Designing a minibinder against a GSKIP domain-containing protein

The binder covers a largely helical surface of this protein from Neoptera, where hydrophobic side chains lie among charged ones. No laboratory measurement is involved: structures and outcomes alike are computed.

Target: MESNGETIIQWKKEAQSVLNDIKLHVQDVELSNLQPPSSGVYFNITTLENKKFCIYLGRPGFKVVGNNYDDITIVNNNQVYETPYALLNNISDQYAQSFENLITNKLLELKEKN

Starting binder, 84 residues: MSEEERELEEALRKVFGEEYEESPSYKVIAEFLLQIARRRGREFVDLVLSTDEKSLREVFDFLRKLFGGAIEVARKRLRREESQ

Co-folded model of the target and the binder:
């Protein structure tokens, strides 16, 4: 079965969807030109606090692999997140507060409307 | 787990029932709401408890779409490769 080429293209599509979903919650996010040794993709984030990270996205989920763009030197990180929002909630306090305000305001809006 | 967190979790289980127990995305969303309750305390829990079922479902559907894109795509990829 020759599924690896299609898998790489689909991981890049999935990464672009993730980037689009989170770009309003970070200063900058972009795909990395680095290729993981297994399937998946790397992308780079600058948080609202102006902190930089390199993130792996693959079958296990989202994982910090470096503390700068294209940095993959963290090898013993076992913390894997199911969503980009769970990861951002851990690495960015300003994101966590913004997300909490979004949910609280949404609940208040729905409660007022109903 | 605090009393506030337990009250919130019990309310979510009551409203969502089987979906809460069977859906990983509902558990992820519930975990996020519990994290907010840890930071904001009684104020947030009371807001959720005073929110009607339809509004809670709308919030969960909103968050599921927001989170579900990444989760659902990863699951489809995993299942496709396992079927080979």
């Amino acid at each position: 079965m020759e599924s690896n080429g299609e898998t790489i293209i689909q991981w890049k599509k999935e990464a672009q969807s993730v980037l689009n979903d989170i770009k309003l919650h970070v200063q900058d996010v972009e795909l990395s030109n680095l290729q993981p040794p297994s399937s998946g993709v790397y992308f780079n984030i600058t948080t609202l606090e102006n902190k930089k990270f390199c993130i792996y996205l693959g079958r296990p989920g989202f994982k910090v692999v470096g503390n700068n763009y294209d940095d993959i030197t963290i090898v013993n990180n076992n913390q894997v997140y199911e969503t980009p929002y769970a990861l951002l909630n851990n690495i960015s306090d300003q994101y966590a507060q913004s997300f909490e305000n979004l949910i609280t305001n949404k609940l208040l809006e729905l409660k007022e409307k109903n | 787990m605090s009393e506030e967190e337990r009250e919130l979790e019990e309310a979510l289980r009551k409203v969502f029932g089987e979906e809460y127990e069977e859906s990983p995305s509902y558990k992820v969303i519930a975990e996020f709401l519990l994290q907010i309750a840890r930071r904001r305390g009684r104020e947030f829990v009371d807001l959720v408890l005073s929110t009607d079922e339809k509004s809670l479902r709308e919030v969960f559907d909103f968050l599921r779409k927001l989170f579900g894109g990444a989760i659902e795509v990863a699951r489809k990829r995993l299942r496709r490769e396992e079927s080979q």

Each round edits the incumbent, the best binder so far, and is compared with it. Edited residues are always the binder's, and the residues they contact are the target's.

What comes of methionine in place of Phe32 and phenylalanine in place of Ile36, both in helix 3?

Prediction: Binding is essentially unchanged, so the starting design remains the incumbent. Met32 keeps the target's Tyr85 and Phe99 but loses Ala86, while Phe36 meets Glu100 and Ile103 as isoleucine did. These hydrophobic replacements seem to do much the same job.

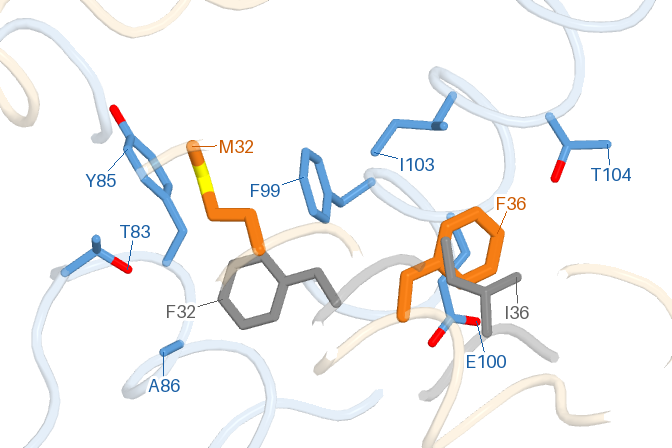
Met32 and Phe36 near target Tyr85, Phe99 and Ile103, with old side chains gray, new ones orange and target residues blue. These views use one predicted model apiece and draw its polar contacts as dashes; the text follows the consensus of the predictions, so the two can differ.

How about valine in place of Ala70 and aspartate in place of Glu81, in helix 6?

Prediction: The modelled interaction holds level, and neither edit is kept. Alanine only grazed Pro84; valine rests against Asp21, Pro84 and Tyr85, with a backbone hydrogen bond to Asp21. The shorter Asp81 loses a faint contact with Thr7.

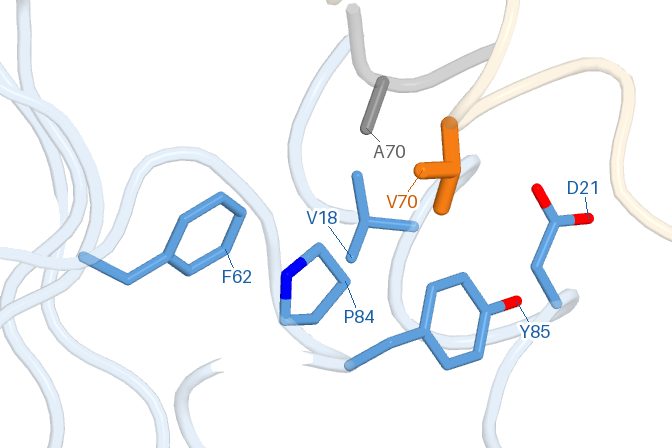
Valine at 70 near target Asp21, Pro84 and Tyr85.

And tryptophan in place of Ala70, alone?

Prediction: Binding again stays about the same, and alanine remains. The large ring reaches Thr83, Pro84 and Tyr85, but covering more of this patch brings no evident gain.

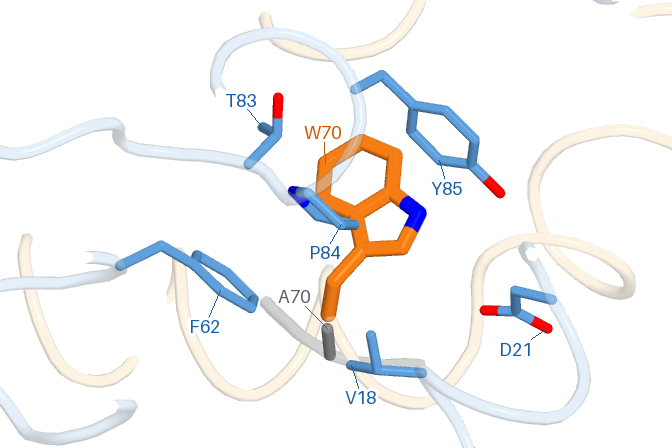
Tryptophan at 70 near target Thr83, Pro84 and Tyr85.

What follows from methionine in place of Glu58 in helix 5, with tyrosine in place of Arg77 in helix 6?

Prediction: The modelled interaction gets weaker, and the pair is dropped. Glu58 lay against Leu110, and Arg77 formed a salt bridge with Glu14 that uncharged tyrosine cannot make. That loss may matter, but the variant's placement is too uncertain to read new contacts.

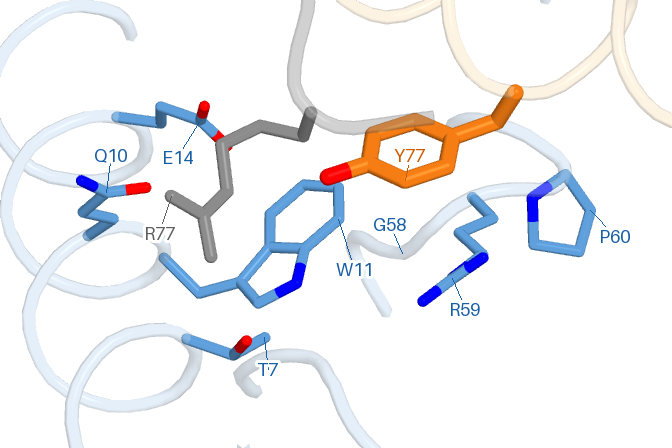
Tyrosine at 77, laid onto the earlier pose, near target Trp11 and Glu14.

What about glutamate in place of Ser55 in helix 5, with tyrosine in place of Phe67 in the following loop?

Prediction: Binding is improved, and this becomes the incumbent. Glu55 retains serine's Leu110 contact and Asn114 hydrogen bond, and lies more closely against Asn114. Tyr67 keeps Tyr85 and Phe99, adds Asp21 and Leu102, and hydrogen-bonds to His25. A hydroxyl plausibly suits this polar border, though either edit could be responsible.

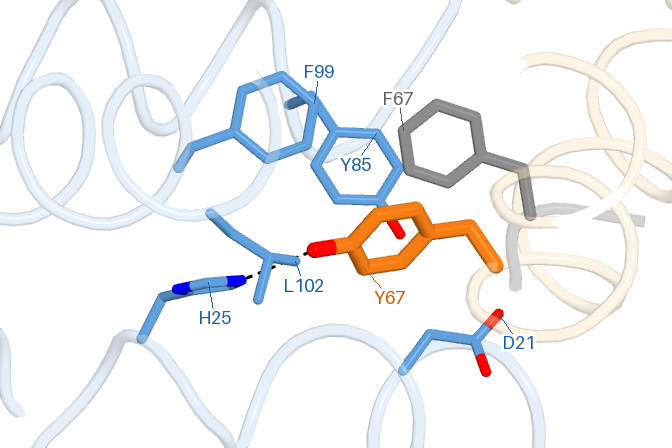
Tyrosine at 67 near target Asp21, His25 and Phe99, with the old binder laid onto the new pose.

How does tyrosine in place of Phe32 fare in helix 3?

Prediction: The modelled interaction gets stronger, and Tyr32 is carried forward. The ring holds on to Tyr85 and Phe99 and now reaches Thr83. Tyrosine probably helps by preserving aromatic packing while offering a polar tip to a polar neighbour.

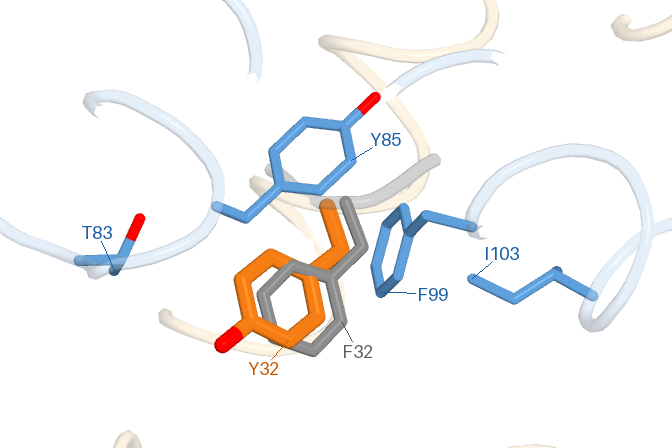
Tyrosine at 32 near target Thr83, Tyr85 and Phe99.

What does lysine in place of Leu47 do in helix 4?

Prediction: Binding is reduced, so leucine stays. Leucine touched Leu107, Leu108 and Lys111, whereas lysine keeps only Leu107. A positive charge is likely a poor match for two leucines and another lysine.

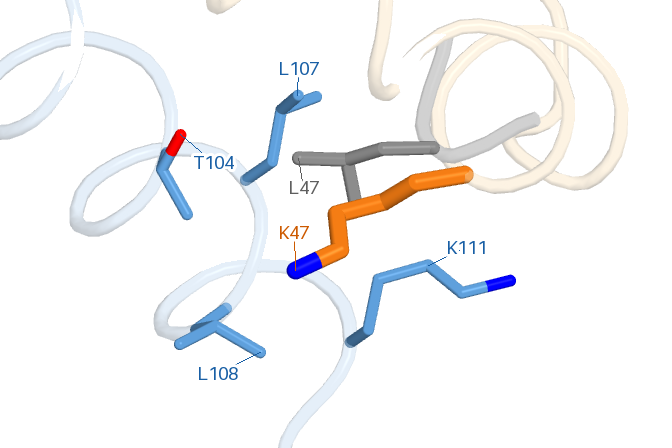
Lysine at 47 near target Leu107, Leu108 and Lys111.

What happens with glutamine in place of Arg39 in helix 3 and aspartate in place of Glu58?

Prediction: The modelled interaction gets much weaker, and both edits are discarded. Arginine touched Ala96 and formed salt bridges with Asp93 and Glu100; neutral glutamine merely leans on Glu100. The shorter Asp58 loses Leu110. Either loss could explain the drop.

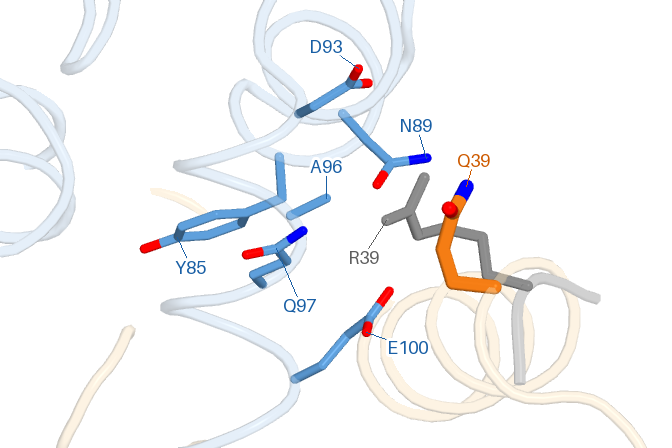
Glutamine at 39 near target Asp93, Ala96 and Glu100.

And lysine in place of Arg39, with valine in place of Thr51 in the loop after helix 4?

Prediction: Binding is greatly improved, and the pair joins the incumbent. Lys39 gives up Asp93 and Ala96, keeps the Glu100 salt bridge and hydrogen-bonds to Asn89. Val51 adds Lys111 to threonine's contact with Leu107. Exchanging a hydroxyl for a methyl may suit that hydrophobic stretch, but the credit cannot be divided.

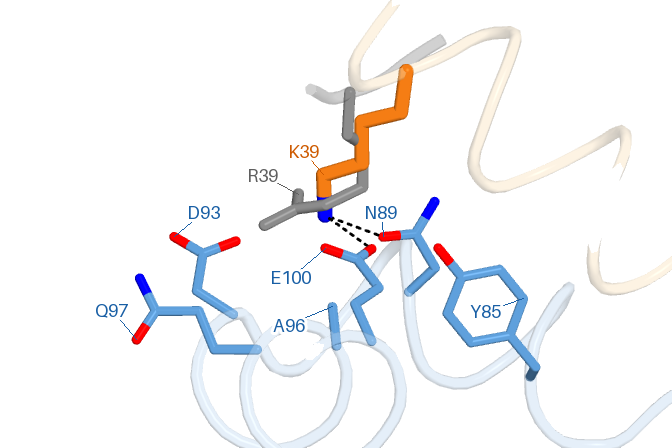
Lysine at 39 near target Asn89, Asp93 and Glu100.

What results from tyrosine in place of Val59 in helix 5 and leucine in place of Ala74 in helix 6?

Prediction: Binding is sharply reduced, and the incumbent stands. Valine sat against Leu107 and Leu110; tyrosine trades Leu107 for Lys106, and the binder shifts. Leu74 only brushes Glu14, where alanine had no lasting contact.

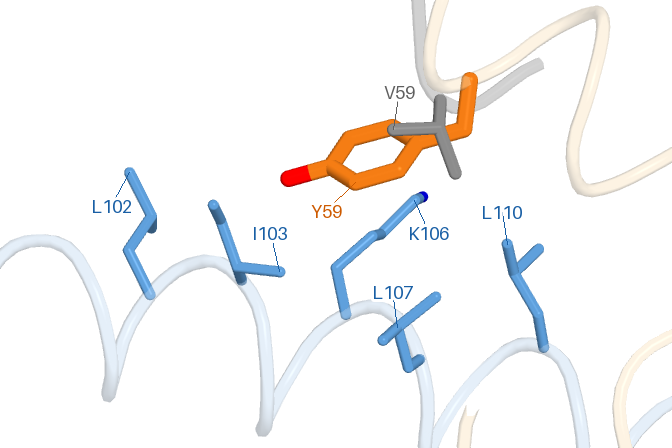
Tyrosine at 59 near target Lys106, Leu107 and Leu110.

What does tyrosine in place of Val59 do by itself?

Prediction: The modelled interaction gets far weaker, so valine is retained. The same trade and shift appear, and the binder's Tyr32 loses Thr83 while its Lys39 loses Asn89. This edit suffices for the damage, probably because the ring is too bulky to fit between the helices.

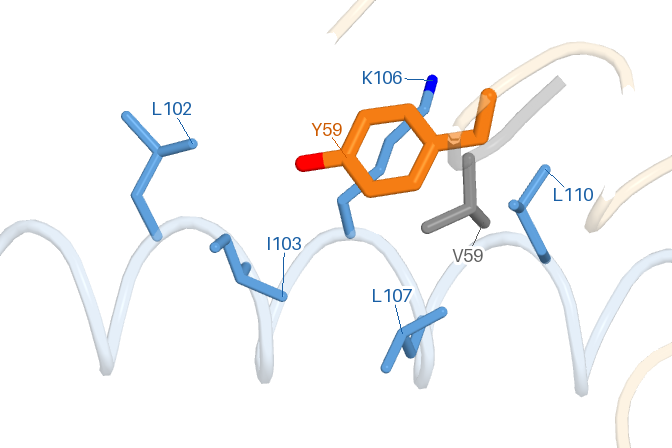
Tyrosine at 59 near target Lys106, Leu107 and Leu110, with the old binder laid onto the new pose.

What if tyrosine in place of Val59 comes with histidine in place of Ala70?

Prediction: Binding is again greatly reduced, and neither edit is adopted. Tyr59 touches Lys106 and both leucines this time. His70 hydrogen-bonds to Asp21, as alanine's backbone did, and adds Thr83, Pro84 and Tyr85. Yet the binder still shifts, and its Tyr32 loses Thr83 and Tyr85.

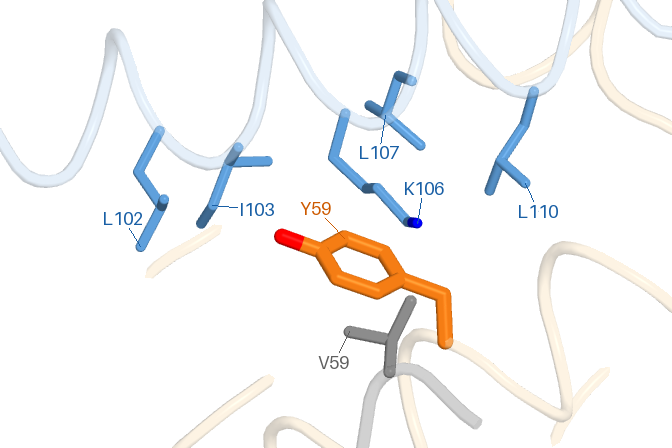
Tyrosine at 59, in the variant with His70, near target Lys106, Leu107 and Leu110.

How does the loop take tyrosine in place of Val51?

Prediction: The modelled interaction gets much weaker, and Val51 stays. Both side chains meet Leu107 and Lys111, so local contacts do not explain the result. Farther off, the binder's Gln35 loses Tyr85 and its Lys39 loses Asn89, suggesting that the bulk disturbs how helix 3 sits.

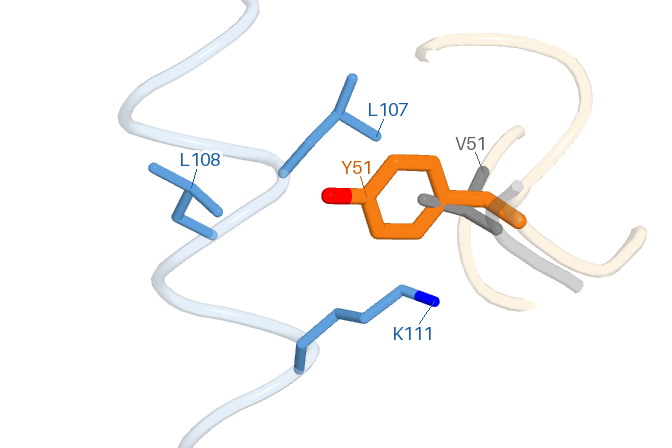
Tyrosine at 51 near target Leu107 and Lys111, with the old binder laid onto the new pose.

What about histidine in place of Ala70 as a single edit?

Prediction: Binding is heavily reduced, leaving alanine in place. Histidine touches Pro84 and Tyr85, but the backbone hydrogen bond to Asp21 disappears, as does the contact of the binder's Tyr32 with Thr83. Size alone is a doubtful explanation, since tryptophan was tolerated, although in the starting design.

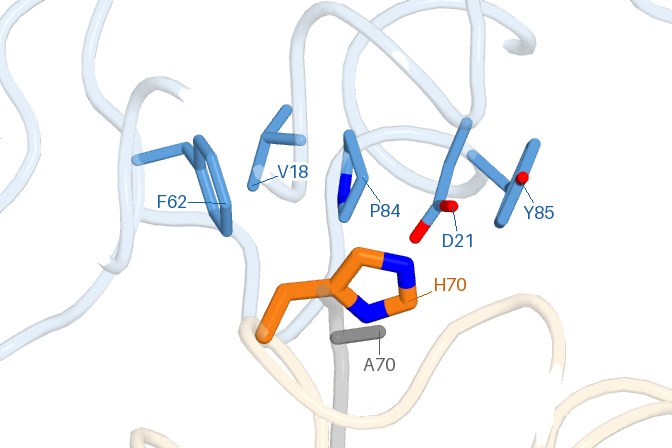
Histidine at 70 near target Asp21, Pro84 and Tyr85.

What comes of proline in place of Gly68 and alanine in place of Lys76, in helix 6?

Prediction: The modelled interaction gets far weaker, and the incumbent is kept. Proline, which has no backbone NH, loses glycine's hydrogen bond to Asp21. Lys76 lay along Gln10, Trp11 and Glu14, hydrogen-bonding to the Gln10 backbone and forming a salt bridge with Glu14; alanine just touches Glu14. Both losses may contribute.

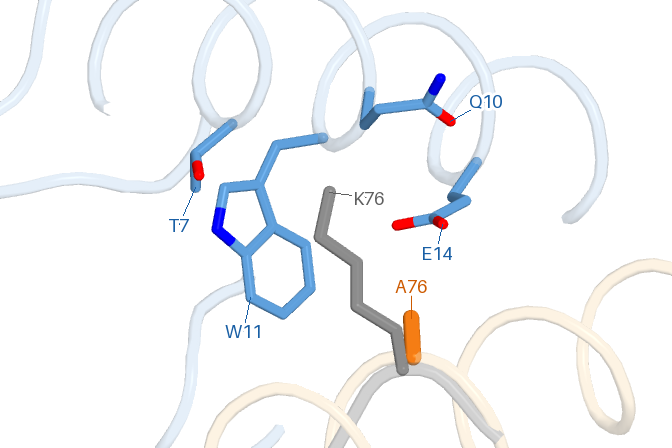
Alanine at 76 near target Gln10, Trp11 and Glu14.

How do arginine in place of Glu58 and alanine in place of Val59 fare?

Prediction: Binding is much reduced, and the pair is set aside. Arg58 loses glutamate's hold on Leu110, and Ala59 scarcely reaches Leu107 or Leu110. Alanine may underfill the site, and arginine may be unwelcome near the target's Lys106, but these effects are not separated.

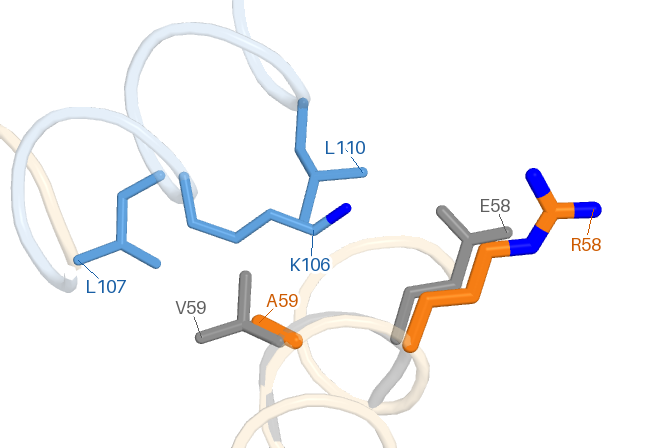
Arg58 and Ala59 near target Lys106, Leu107 and Leu110.

What does valine in place of Leu66 do in helix 5?

Prediction: The modelled interaction gets considerably weaker, so Leu66 remains. Leucine nestled against Leu24 and Leu102, while valine makes only glancing contact with Asp21 and Leu102. It is probably too short to fill this hydrophobic spot.

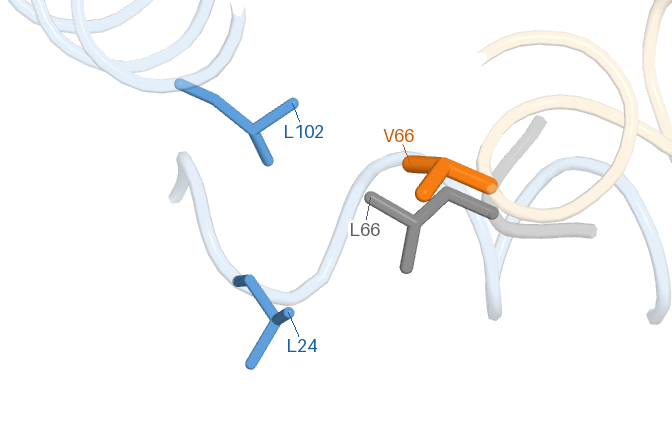
Valine at 66 near target Leu24 and Leu102.

The best design overall comes from round nine and carries Tyr32, Lys39, Val51, Glu55 and Tyr67. Its interface is confidently modelled, and its predicted binding is greatly improved over the start.

Final binder: MSEEERELEEALRKVFGEEYEESPSYKVIAEYLLQIARKRGREFVDLVLSVDEKELREVFDFLRKLYGGAIEVARKRLRREESQ

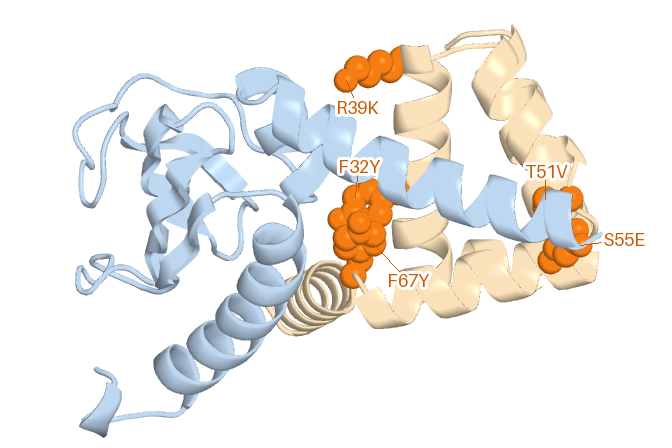
The final complex, with the target pale blue, the binder pale orange and side chains that differ from the start as orange spheres.

What does this target want from a binder?

The predictions favor closely fitted hydrophobic side chains along the target's helix from Phe99 to Lys111: leucine at binder positions 47 and 66 and valine at 51 and 59, alongside Ile36, Phe44, Phe62 and Leu63. They favor tyrosine at 32 and 67, where the target's Phe99 is flanked by polar Thr83 and His25.

Around that core, the favored binder presents Lys39 and Arg40 to the target's Glu100, Lys76 to Glu14, Glu55 and Glu58 to Leu110, and the backbone of Gly68, Gly69 and Ala70 to Asp21. Support for positions 39, 55, 58, 67, 68 and 76 comes only from paired edits.

The clearest things to avoid, as predicted from single edits, are lysine at 47, tyrosine at 51 or 59, the shorter valine at 66 and histidine at 70. Extra contact at one position is worth little if the rest of the interface loosens.